# Mutating a two-helix minibinder against an Aquitalea Fe-S oxidoreductase

The starting design was an 82-residue minibinder that laid two helices against an Fe-S oxidoreductase from Aquitalea, or possibly one domain of it.

Target sequence: MQNLYIAPTSSTPEVNFQFDRHQLSLRGESYPENAHAFFGPIMQAIQAYLPTLHSTQVTLDVQLAYFNSSSTKVLLELFSLFNDAAVAGNYVTLNWHYIEDDETILEFGQEVADDFTALDFNPCALVE

Starting binder: RRRRRRRRRRRRRRRRRRRSSNITMFIKFLKLRLKRLEKVKKKAKGGGGEFSEESIALMKEIARLARHIRRDVEDLAKLLRQ

On the binder's first helix, F29 rested against the target's helical residues T104, E107 and F108, while K28 formed a salt bridge with E107. Binder R33 and R36 reached target loops at Y66 and D101, respectively.

On the second helix, binder H68, R71 and D72 gathered around target Y66, hydrogen bonding in turn to target E29, Y31 and Y66 itself. Binder D75 and L79 met target S69, and binder E61 sat near the similarly charged target E128.

All structures and outcomes here were computed rather than measured, with each effect based on how a structure prediction rated the interface.

## K28R, H68Y and R71L

The predicted result for K28R, H68Y and R71L was a large setback. The mutations altered the binder's salt bridge partner for target E107 and both residues bonding to target E29 and Y31. Leucine cannot make arginine's side-chain hydrogen bonds, but with three mutations and no reliable placement of the binder, the cause stayed open.

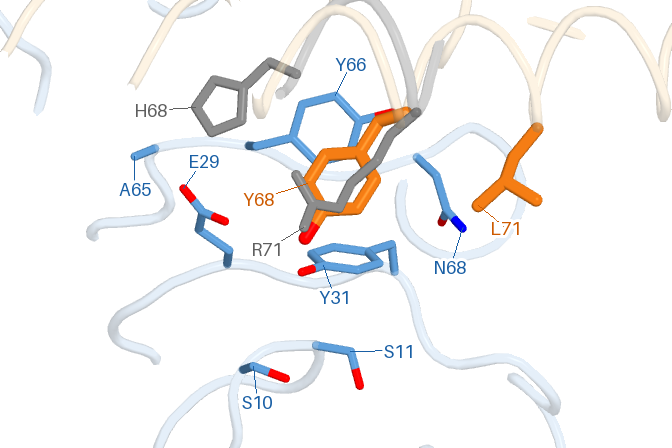
Binder H68Y and R71L overlaid on the parent's pose, with old side chains gray, new ones orange, and target residues, including E29, Y31 and Y66, blue. The close-ups each come from a single predicted structure, whose polar contacts are dashed; the text follows the consensus of the predictions, so the two can differ.

## R7S, E61F and D72E

There was reason to expect much weaker binding from R7S, E61F and D72E. Binder R7 had no regular partner, and replacing E61 removed a negative charge near target E128. Lengthening binder D72 may have upset its hydrogen bond to target Y66, though the modelled complex was too uncertain to tell.

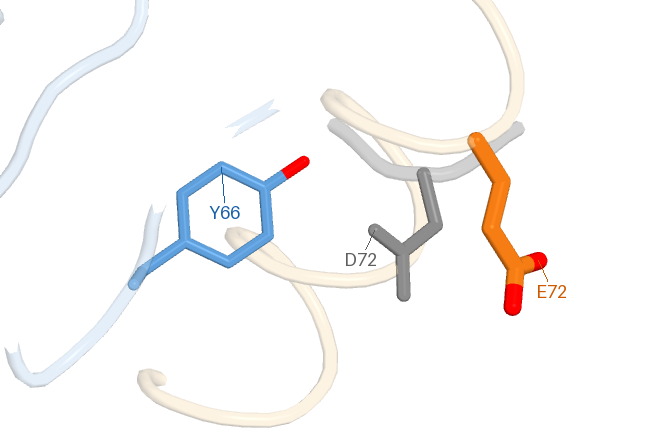
Binder D72E beside target Y66, overlaid on the parent's pose.

## R64F, H68W and K78Y

With R64F, H68W and K78Y, the binder was expected to bind far less tightly. On the second helix, R64 and K78 had only grazed the target, whereas H68 had bonded to target E29. No clear binding position emerged. Added aromatic bulk or the loss of two positive charges near an acidic surface could each have contributed.

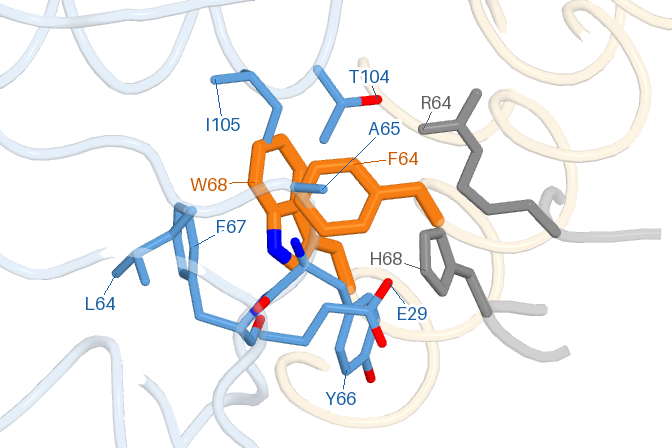
Binder H68W and R64F overlaid on the parent's pose, with target E29, Y66 and T104.

## H68N and L79T

The H68N and L79T variant had far weaker predicted binding than the parent sequence. Both side chains shrank, removing the ring that had lain against target Y66 and the leucine that had covered target S69. Lost packing was a plausible cause, but there was no dependable structure to check.

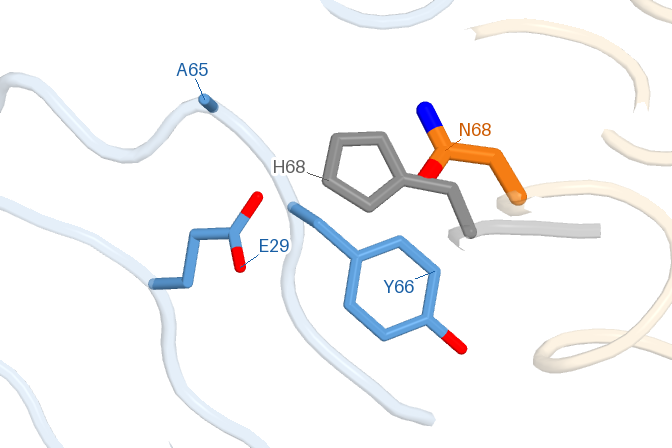
Binder H68N with target E29, A65 and Y66.

## H68I

The next mutation was H68I alone, and the modelled hold on the target became far looser. The binder no longer had a well-defined position. Isoleucine is branched and nonpolar, offering neither a hydrogen bond for target E29 nor a flat face for target Y66, which suggested that at least one of those features mattered.

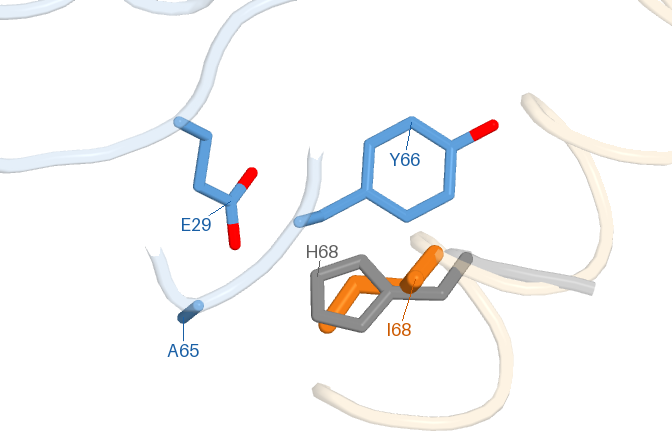
Binder H68I overlaid on the parent's pose near target E29, A65 and Y66.

## R7S, E50K and H68Y

Together, R7S, E50K and H68Y amounted to a roughly neutral change in the prediction. Binder Y68 kept the hydrogen bond to target E29 and packed against both E29 and Y66, so tyrosine's ring and hydroxyl appeared able to stand in for histidine. Binder positions 7 and 50, the latter in a loop, made no lasting contact before or after. Binder E61 also no longer sat near target E128, but the starting design remained the parent sequence.

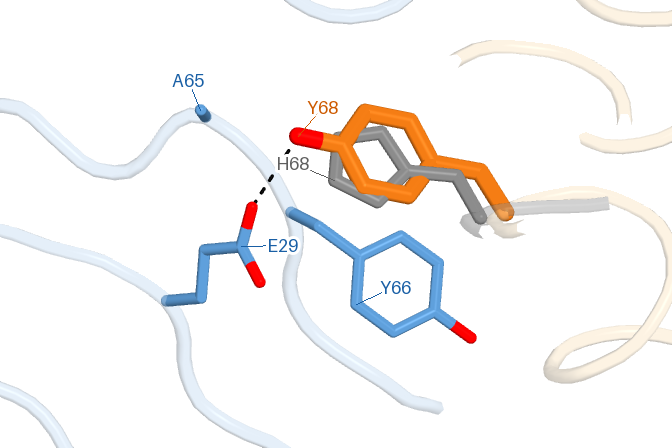
Binder H68Y with target E29, A65 and Y66.

## D72E

D72E on its own gave reason to expect much weaker binding. Binder D72 had both touched and hydrogen bonded to target Y66, and the glutamate variant could not be placed reliably. Because the charge was unchanged, the likely problem was reach: one extra methylene can carry a carboxylate past its partner.

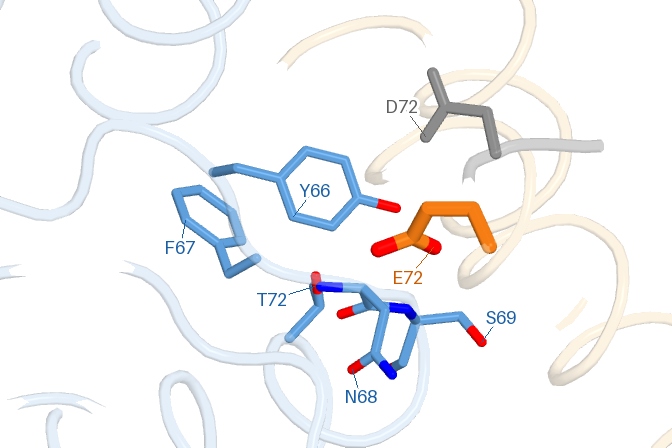
Binder D72E overlaid on the parent's pose near target Y66, F67, N68 and S69.

## R18E and H68Y

With R18E and H68Y, the binder was expected to bind more tightly. Binder Y68 again bonded to target E29 and packed against E29 and Y66, now reaching target A65 too. The close approach of binder E61 to target E128 again disappeared.

Position 18, in the binder's arginine-rich opening stretch, had no consistent contact as either residue. Since H68Y had also appeared in a neutral variant, neither mutation could take sole credit. Both were carried into the new parent sequence.

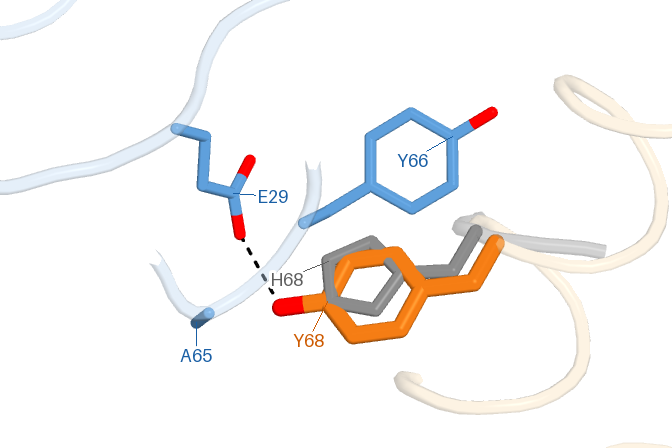
Binder H68Y alongside target E29, A65 and Y66.

## F26W and K28E

For the F26W and K28E variant, computed binding was far weaker than that of the parent sequence. Binder K28 had formed salt bridges with target E107 and E111, so a glutamate there would probably be repelled. Binder F26 had only brushed target S69, and tryptophan may have crowded that loop. The predicted arrangement was unreliable, and the two effects could not be separated.

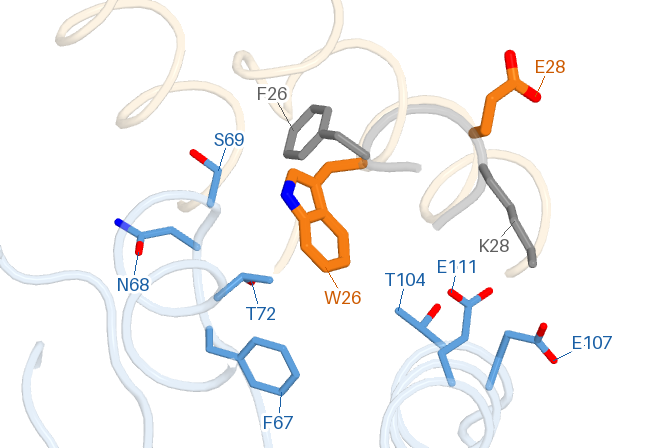
Binder F26W and K28E overlaid on the parent's pose, with target S69, E107 and E111.

## R64D and R71M

The mutations were R64D and R71M, and the predicted hold was far looser. Binder R71 had made a salt bridge with target E29, a hydrogen bond to Y31 and packing contacts with Y31 and Y66. The variant sat differently, leaving M71 without a steady partner, while binder position 64 traded glancing contacts with target I99 and D102 for one with S69. Losing either arginine could have prompted the shift.

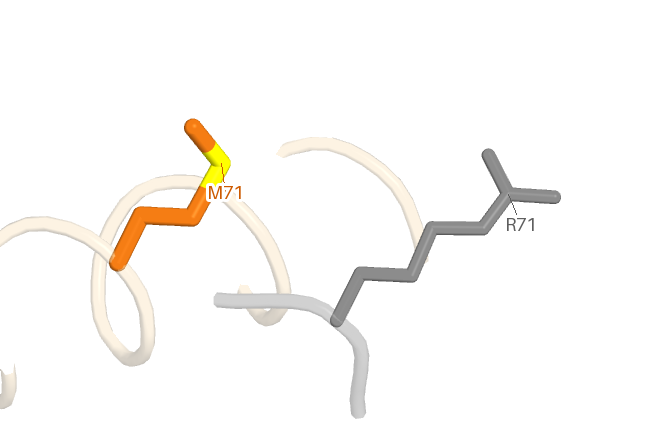
Binder R71M with the old binder laid onto the new pose and no target residue close enough to draw.

## F26R

F26R came out as a predicted improvement. Where phenylalanine on the first helix had hardly reached target S69, arginine hydrogen bonded to the backbone of target F67 and to T72, and lay against N68 and S69. A long, flexible hydrogen bond donor seemed to suit this polar patch better than a nonpolar ring.

Binder F29, D72 and D75 also gained packing against target F67, Y66 and S69, respectively, although binder R36 lost its bond to the backbone of target D101. F26R joined the parent sequence.

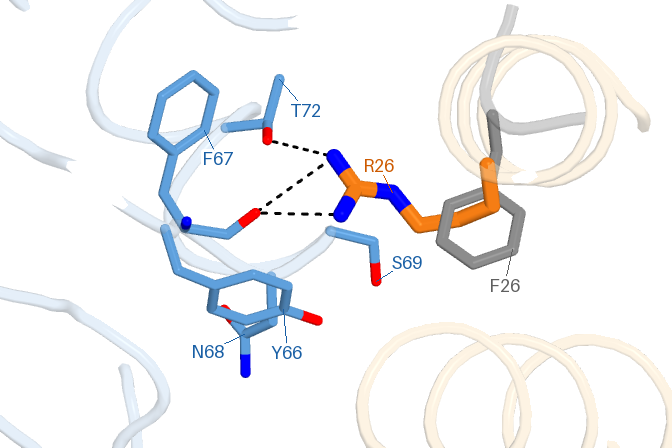
Binder F26R with target F67, N68, S69 and T72.

## R71L

There was reason to expect that R71L alone made binding much weaker. Leucine could reproduce neither the salt bridge to target E29 nor the hydrogen bond to target Y31, and the binder found no convincing position. As the methionine variant had hinted, a hydrophobic side chain was apparently not enough here, even beside two target tyrosines.

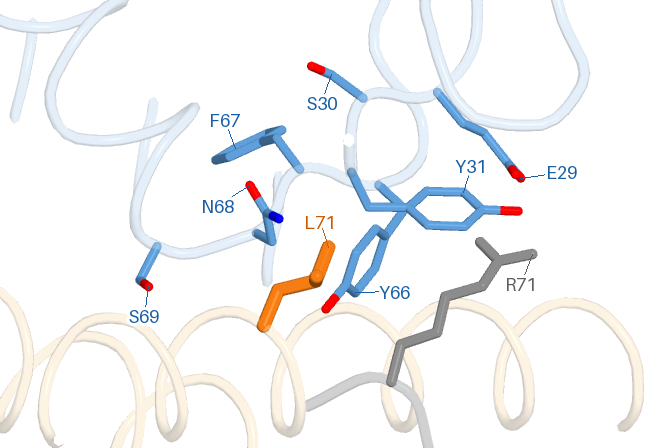
Binder R71L overlaid on the parent's pose near target E29, Y31 and Y66.

## R33Y and D72Q

With R33Y and D72Q, far less tight binding was expected. Binder R33 had lain against target Y66 and T104, and binder D72 had held Y66 through packing and hydrogen bonds. A rigid ring at 33 or a neutral, longer side chain at 72 might have disturbed that fit, but the new contacts could not be established.

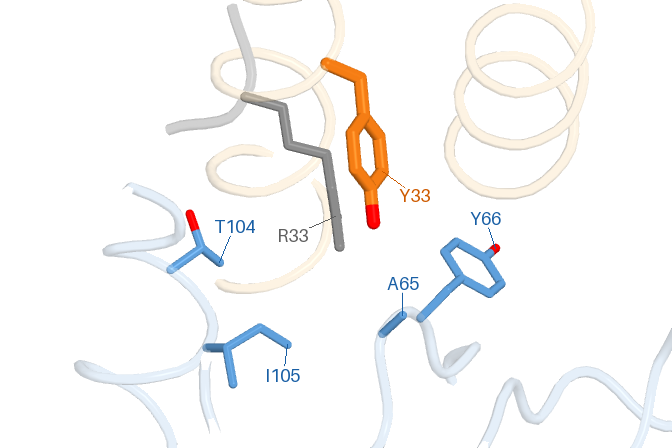
Binder R33Y with target A65, Y66, T104 and I105.

## R33H

The R33H variant also fell far below the parent sequence in predicted binding. Its placement was too doubtful to read contacts from. Histidine, like tyrosine, put a ring where arginine's flexible chain had met target Y66 and T104, so the site may have needed arginine's shape, its charge or both.

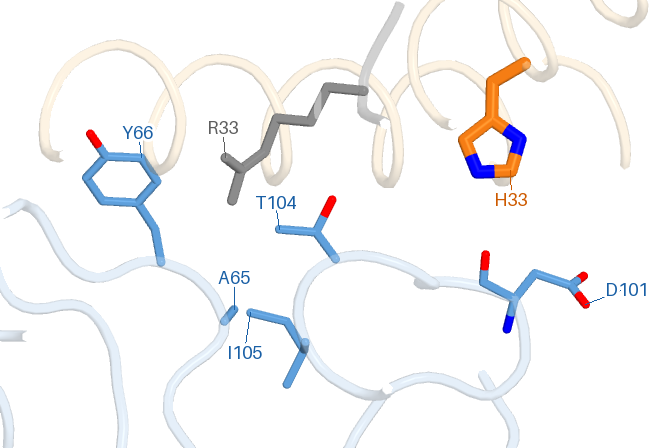
Binder R33H overlaid on the parent's pose near target Y66, D101 and T104.

## K39R and R71L

Next came K39R with R71L, and the computed hold was much looser. Binder K39 had only skimmed target E103, and the variant gave no trustworthy complex. R71L had already caused a large setback alone, so this result said little about K39R.

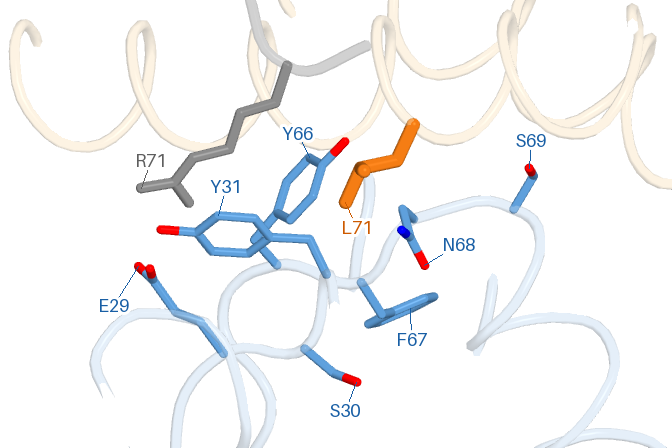
Binder R71L overlaid on the parent's pose beside target E29, Y31 and Y66.

## K28R, K39R and E61K

The predicted verdict on K28R, K39R and E61K was an improvement. Binder R28 kept the salt bridge to target E107. Binder R39 turned a marginal contact into a salt bridge with target E103 and added a hydrogen bond to the backbone of target D101. Where binder E61 had lacked a stable partner, K61 formed salt bridges with target D101 and E128. Binder R36 also gained packing and a salt bridge with target D102.

Better charge matching with this acidic patch was the likely explanation, though no mutation was tested alone. All three were kept.

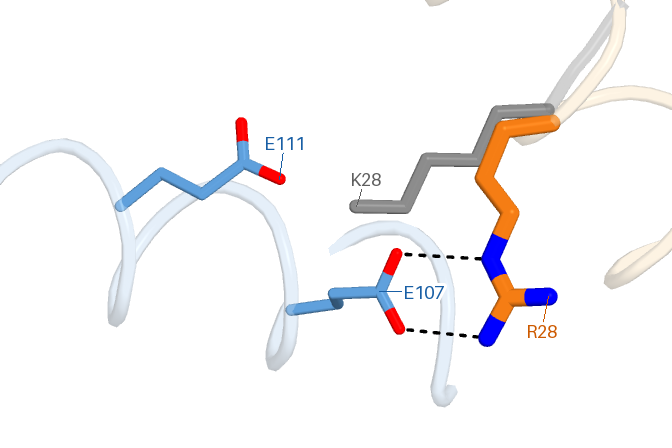
Binder K28R with target E107 and E111.

## The design with R18E, F26R, K28R, K39R, E61K and H68Y

That variant was the best overall, with a confidently modelled interface and far better predicted binding than the starting design.

Final binder: RRRRRRRRRRRRRRRRRERSSNITMRIRFLKLRLKRLERVKKKAKGGGGEFSEESIALMKKIARLARYIRRDVEDLAKLLRQ

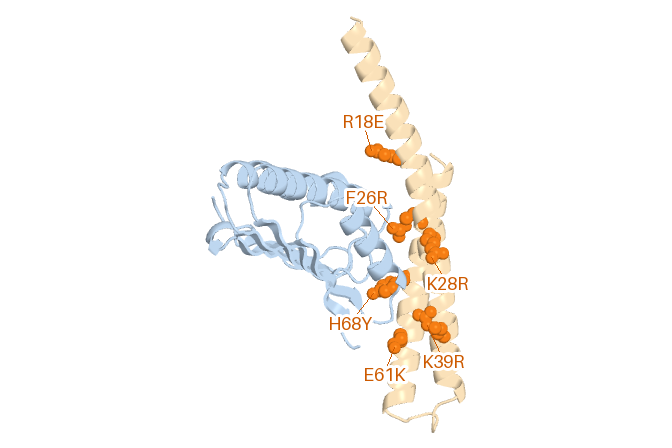
The whole final complex, with the target pale blue, the binder pale orange and side chains that differ from the start as orange spheres.

## What this target wants from a binder

Around target E29, Y31 and Y66, the predictions favored a closely fitted group of binder side chains: arginine at 33 and 71, aspartate at 72, and a hydrogen-bonding ring, tyrosine or histidine, at 68. Beside target F67 to T72, they preferred arginine to phenylalanine at binder position 26.

Facing target D101, D102, E103, E107 and E128, the favored design carried positive side chains at 28, 36, 39, 61 and 64, though their individual contributions were not isolated. Binder M25, F29 and L32 packed against the target's helices, and D75 and L79 met target S69, but none of these was varied.

The clearest things to avoid were isoleucine at 68, leucine at 71, histidine at 33 and glutamate at 72, each enough alone to weaken predicted binding greatly. Acidic residues at 28 and 64 also looked unfavorable, although they were tried only alongside other mutations.